User: The target is small ribosomal subunit protein uS9 from Leptospira interrogans serogroup Icterohaemorrhagiae serovar copenhageni.

Target sequence: MAPAKEIWAVGRRKTSVARAKIKEGSGKITVNHKDIKDYLQNRKAIIEEAIRPLSLLNVQDKYDLNLNVTGGGTTGQVGAIRHALARAICRIKPEFRPAVKKEGFLTRDPRMVERKKYGLHKARRGTQFSKR

Starting nanobody, numbered sequentially along the chain: EVQLVESGGGVVQPGGSLRLSCAASGFEDSDSNLYWYRQAAGIERELIASILSNGTTFYVDSVKGRFTISRDNSENTMYLQMNSLRAEDTGLYYCAAGEYSDYSFGRNTYWGQGTLVTVSS

Predicted starting complex, target first:
């Protein structure tokens, strides 16, 4: 019998950091010891944004995820959660990575992907400076 | 009370086209995430395409470029346009949906009954 391993991933947005554990399960998602719905105050739109990498592949009911999130405000934390979930699903199911990447879920700032679509790369130029 | 009804399946020759429809009812709003799955004989049901509430689409590699998922929110209907069909596309096609209208946020997937597509020479 091989031991079961939990797969870890980290997501970031601005000063927010989300650390996620993923395993096969029934779709339970907790953030800082609360159901994600309760953590995000039952605000449907931001819950949907946070879990969108899972919704893309209709796997929100197939994995259990346990997240610890620190830093930043609600907007930053939602972005960090989304980033962590995207990376977590790619680690447990590597065949999903092309789809998740194409939608920009693997970048810290998804708005950089939108601006690239419109040819406005200058908004990302500060990335060199902000990394410092 | 969510109901999904697929239609448009049938027998078609290789290289042919079919358009599948999925009529959805019982949703409290029209911005649910919708999906097409395919099940060939002896194989587990597999996701082949997604269309999310924000319009984002996903396709598995085996159908990308040949299949197009779309939705008409005024009719609560999702479509799958299948072009350049191959024998390996034969199977039972299901639509599926997630509901985000109440405290049952998105953790339940609703399924249709399936429509059969047969690609044979």

Expert: All structures and binding effects here are computational predictions, not experimental measurements.

User: The first variant combines Leu52→Gly, Phe58→Ile and Phe105→Tyr. Binder Leu52 rests against target Arg52, Ser55 and Leu56, Phe58 against target Leu56, Leu57 and Ala99, and Phe105 against target Lys37. Is this an upgrade for binding?

Expert: No, it's a large predicted downgrade. No reliable binding pose emerges. Trimming two hydrophobic CDR2 side chains may remove too much packing, though no single substitution can be blamed.

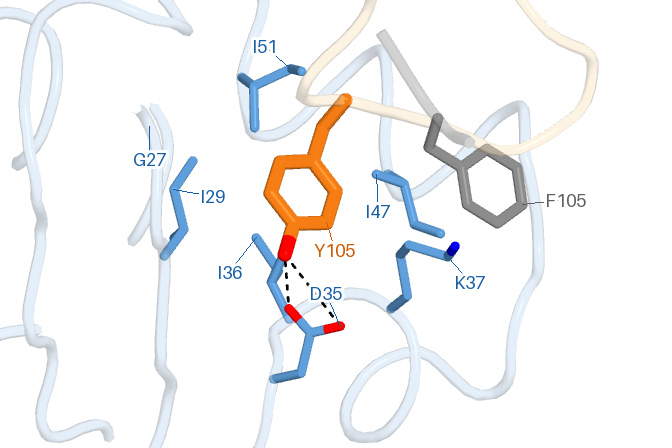
Phe105→Tyr is shown with the old side chain gray, the new one orange, and target residues blue, including Asp35, Lys37 and Ile47. The close-ups each come from a single predicted structure, whose polar contacts are dashed; the description keeps to bonds found in a majority of the models.

User: Binder Asn54 touches target Arg52, and Tyr100 lies against target Lys44 and Ile51. How do Asn54→Ser, Tyr100→Arg and Phe105→Tyr together alter the interaction?

Expert: They leave the predicted strength about the same, so the starting design stays. The binder shifts, and neither Ser54 nor Arg100 holds a lasting contact. Tyr105 meets target Gly27, Ile29, Gln60 and Asp61, while binder Ser101 and Tyr103 gain hydrogen bonds. Gains and losses plausibly cancel.

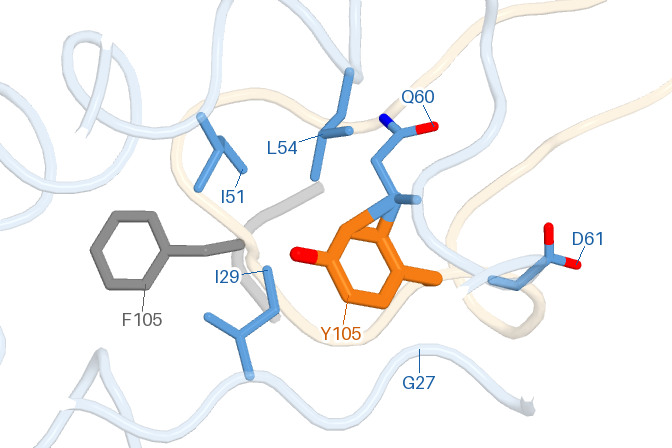
Phe105→Tyr appears near target Gly27, Ile29, Gln60 and Asp61, with the old binder overlaid on the new pose.

User: Binder Tyr103, in CDR3, has no consistent target partner. Could Tyr103→Glu boost binding?

Expert: No, it is predicted to reduce binding. Glu103 only grazes target Lys37. Although some contacts form elsewhere, CDR2 loses its packing against target Arg52 and Glu103, so the cost may be indirect.

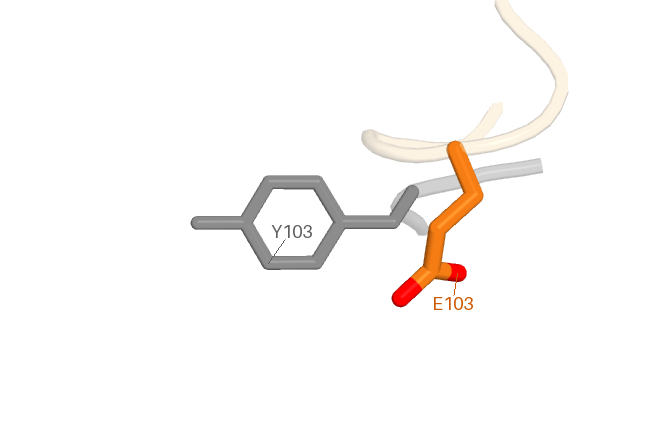
Tyr103→Glu is shown in an overlay, with no target residue near enough to draw.

User: Is Leu52→Phe with Phe105→Gln an upgrade? These change the binder residues facing target Arg52, Ser55 and Leu56 at one site and Lys37 at the other.

Expert: No, it's a sideways move in the predictions. In a shifted pose, Phe52 still covers target Arg52 and Leu56, while Gln105 just brushes target Ser26 and Lys28. Another bulky hydrophobic residue can apparently do much of leucine's job.

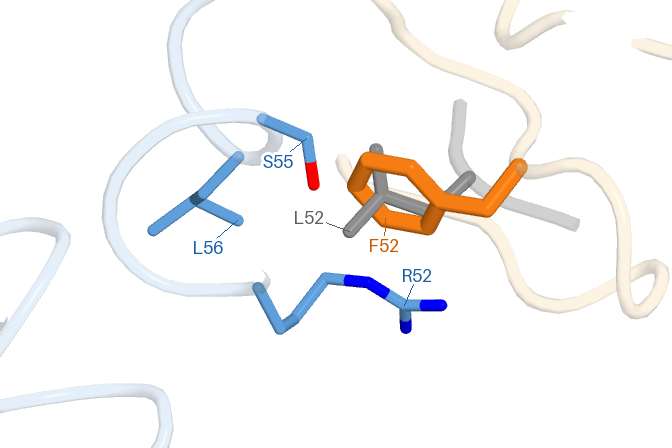
Leu52→Phe is shown beside target Arg52, Ser55 and Leu56.

User: How does Phe105→Tyr alone, at the contact with target Lys37, alter the interaction?

Expert: Computed binding is essentially unaltered. Tyrosine adds a hydroxyl to the ring and hydrogen-bonds to target Lys28 and Asp35. These bonds may only repay the cost of taking polar groups away from water.

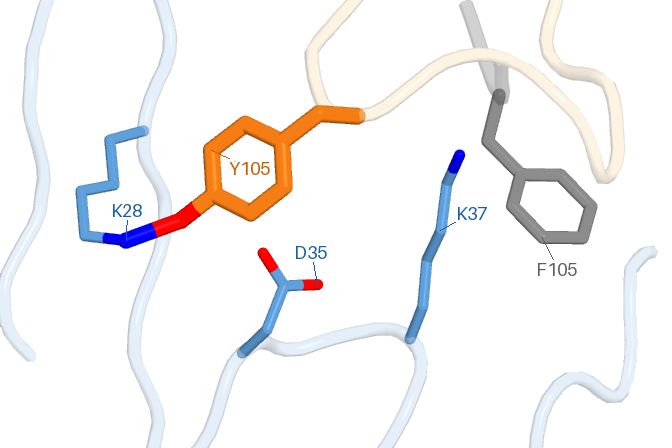
An overlay shows Phe105→Tyr with target Lys28, Asp35 and Lys37.

User: Binder Arg107, in CDR3, only skims target Gly27. Could Arg107→Ala strengthen binding?

Expert: No, binding is expected to stay level. The pose shifts, and Ala107 makes a backbone-to-backbone hydrogen bond with target Gly27 and sits against Gln60 and Asp61. Binder Thr56 loses target Glu103. The long, charged side chain seems dispensable here.

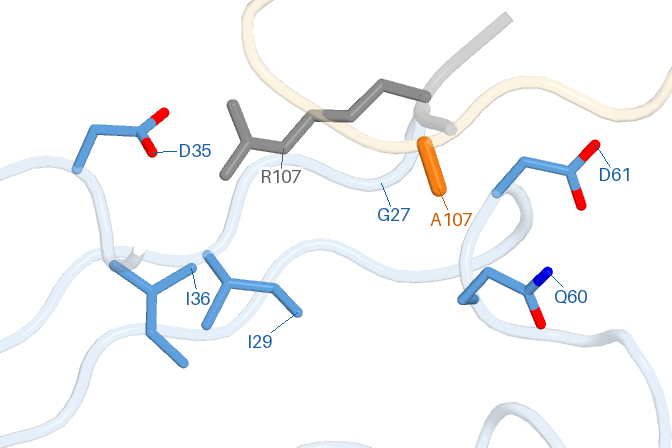
Arg107→Ala is shown among target residues including Gly27, Gln60 and Asp61.

User: Binder Tyr35, in CDR1, hydrogen-bonds to the backbone of target Ser55 and leans on Asn58, while binder Thr56 touches target Glu103. Is Tyr35→Gln with Thr56→Gly an upgrade?

Expert: No, it's a severe predicted downgrade, and the starting design remains the best design so far. The variant cannot be placed confidently. Glutamine may lack the reach and flat surface of tyrosine, but losing the threonine could also matter.

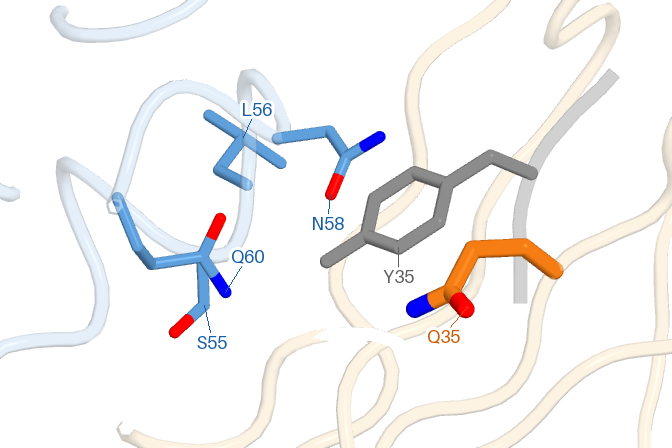
Tyr35→Gln is shown with target Ser55, Leu56, Asn58 and Gln60.

User: Binder Phe58 covers target Leu56, Leu57 and Ala99, whereas binder Ser101 has no stable contact. What do Phe58→Gln and Ser101→Trp do to the interaction?

Expert: The modelled interaction is slightly enhanced, and both substitutions carry forward. In a shifted pose, Gln58 keeps both target leucines and Trp101 reaches target Ile47. Covering that hydrophobic side chain with a large ring may help, though the two effects aren't separated.

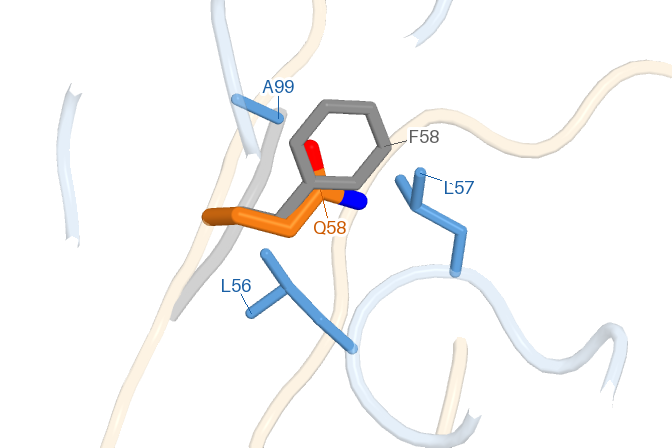
Phe58→Gln is shown against target Leu56, Leu57 and Ala99.

User: In this design, binder Gly98 in CDR3 lightly touches target Gln60. Could Gly98→Asp raise affinity?

Expert: No, predicted affinity falls sharply. With no dependable pose, contacts cannot explain why. The loop may need glycine's flexibility, or lack room for a charged side chain.

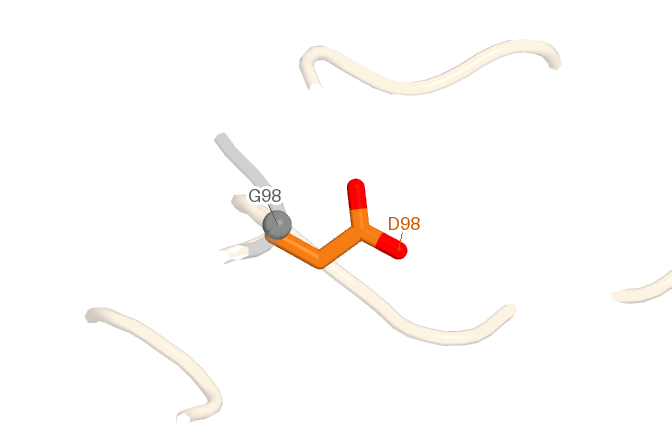
Gly98→Asp appears in an overlay, with no target residue within drawing distance.

User: Binder Thr109, originally hydrogen-bonded to target Asp61, now only grazes that residue and target Asn58. Is Thr109→Gln an upgrade over the best design so far?

Expert: Yes, it's a predicted upgrade, and it is kept. Gln109 hydrogen-bonds to target Asn58. Its longer side chain probably bridges a gap that threonine cannot, and its amide suits the asparagine's.

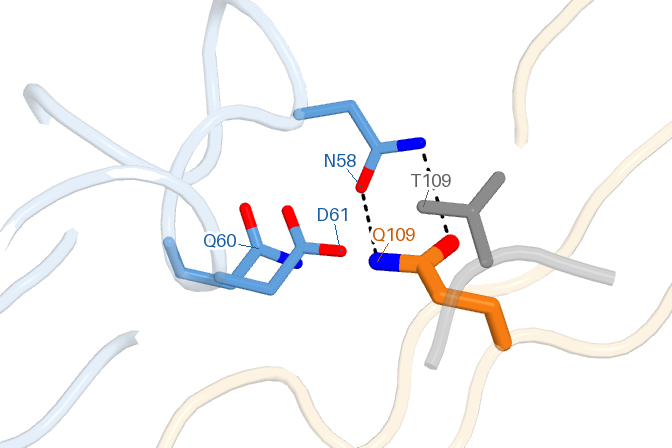
Thr109→Gln is shown with target Asn58, Gln60 and Asp61.

User: Binder Leu52 still contacts target Arg52, Ser55 and Leu56, and Phe105 now lies on target Gly27, Ile29 and Ile51. How do Leu52→Gly and Phe105→Tyr change the interaction?

Expert: The computed interaction is greatly diminished, with no trustworthy pose. Since Phe105→Tyr alone is neutral in the starting design, the loss of leucine's packing is the likelier cause.

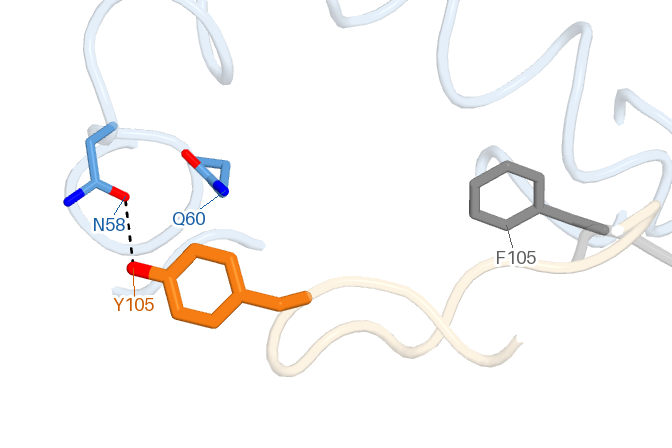
An overlay shows Phe105→Tyr near target Asn58 and Gln60.

User: Beside Leu52, binder Ser53 hydrogen-bonds to target Glu48 and Asn54 touches target Arg52. Could Leu52→Gly, Ser53→Lys and Asn54→Arg boost binding?

Expert: No, they are predicted to weaken it drastically, and no convincing pose is found. The missing leucine is again a suspect, and new positive charges near target Arg52 could add repulsion.

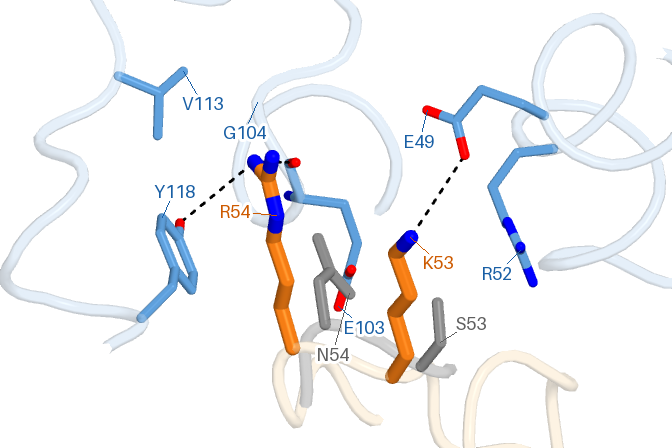
Asn54→Arg and Ser53→Lys appear in an overlay with target residues including Glu49, Arg52 and Glu103.

User: Binder Tyr100 now rests on target Ile36, Ile47 and Ile51, Trp101 on target Lys44 and Glu48, and Phe105 on target Gly27, Ile29 and Ile51. Is combining Tyr100→Arg, Trp101→Thr and Phe105→Tyr an upgrade?

Expert: Yes, it's a predicted upgrade and becomes the best design so far. Arg100 lies along target Lys44 and forms a salt bridge with Glu48. Tyr105 takes over target Ile36, Ile47 and Ile51 and hydrogen-bonds to Asp35. Thr101 has no lasting contact, and Gln58 loses target Leu57. The loop seems to divide the work better, gaining a charge pair while a ring still covers the hydrophobic patch.

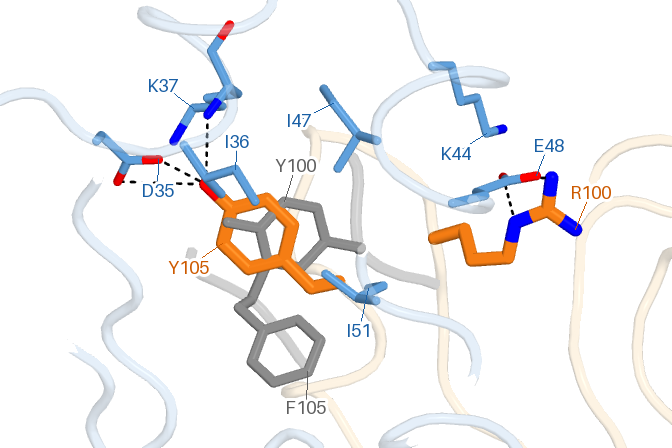
Phe105→Tyr and Tyr100→Arg are shown with target residues including Asp35, Ile36, Lys44, Ile47, Glu48 and Ile51.

User: How does Arg100→Tyr, reverting the binder residue that meets target Lys44 and Glu48, alter the interaction?

Expert: The modelled interaction is diminished, so arginine stays. Tyr100 touches target Lys44 and Ile47 but cannot form the Glu48 salt bridge. Tyr105 loses target Asp35 and Ile47, though it gains a bond to the Gly27 backbone. Arginine probably helps by pairing with Glu48 and leaving Ile47 to Tyr105. That appears to depend on context, since it finds no steady partner in the earlier variant containing Asn54→Ser.

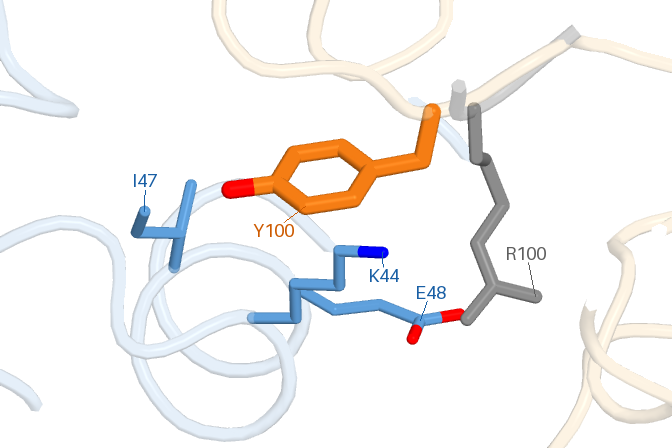
Arg100→Tyr is shown beside target Lys44, Ile47 and Glu48.

User: Binder Tyr35 engages target Ser55 and Asn58, Tyr105 holds target Asp35 and the isoleucine patch, and Gly106 brushes target Gln60. Could Tyr35→Thr, Tyr105→His and Gly106→Ser improve binding?

Expert: No, expected binding is far weaker, and the variant has no well-defined pose. Shrinking both tyrosines may cost packing and hydrogen bonds at separate sites, and serine may constrain the loop. Their individual shares are unknown.

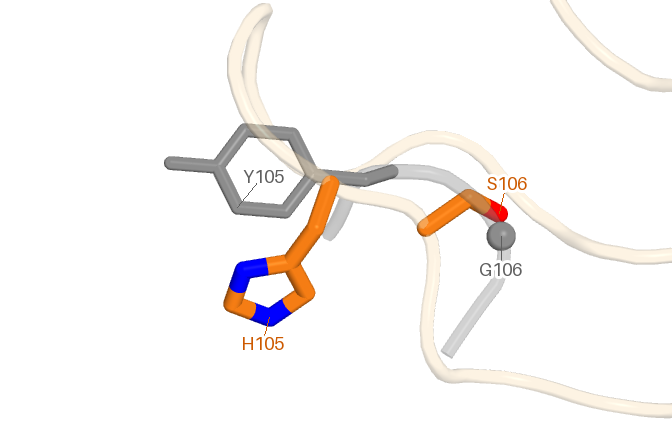
Tyr105→His and Gly106→Ser appear in an overlay, with no target residue close enough to show.

User: Which design is best overall?

Expert: It carries Phe58→Gln, Tyr100→Arg, Ser101→Thr, Phe105→Tyr and Thr109→Gln. Its predicted binding is far better than the starting design's, with moderate confidence in the modelled interface.

Final sequence: EVQLVESGGGVVQPGGSLRLSCAASGFEDSDSNLYWYRQAAGIERELIASILSNGTTQYVDSVKGRFTISRDNSENTMYLQMNSLRAEDTGLYYCAAGERTDYSYGRNQYWGQGTLVTVSS

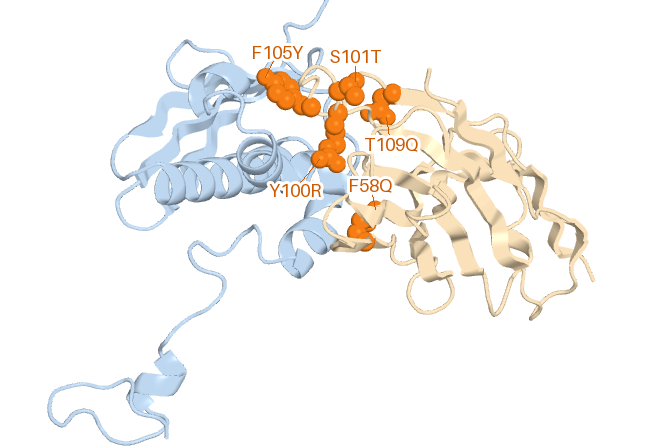
The final complex shows the target in pale blue and the binder in pale orange, with side chains that differ from the start as orange spheres.

User: What does this target want from a binder?

Expert: The predictions favor a close fit along target Arg52 to Asn58. Binder position 52 suits a bulky hydrophobic residue: leucine, with phenylalanine apparently tolerated. Binder Tyr35 and Ser50 hydrogen-bond to the target backbone, Leu47 covers target Leu57, and Tyr37 and the long, polar Gln109 bond to target Asn58.

In CDR3, they favor arginine at 100, paired with target Glu48, and tyrosine at 105, covering target Ile36, Ile47 and Ile51 while bonding to Asp35. These need the right surroundings, as neither shows a benefit in the early variants.

They disfavor aspartate at binder position 98 and glutamate at 103. Every variant with glycine at 52 or a smaller residue in place of Tyr35 also fares far worse, although those substitutions always come with others. Extra hydrogen bonds alone do not guarantee better predicted binding.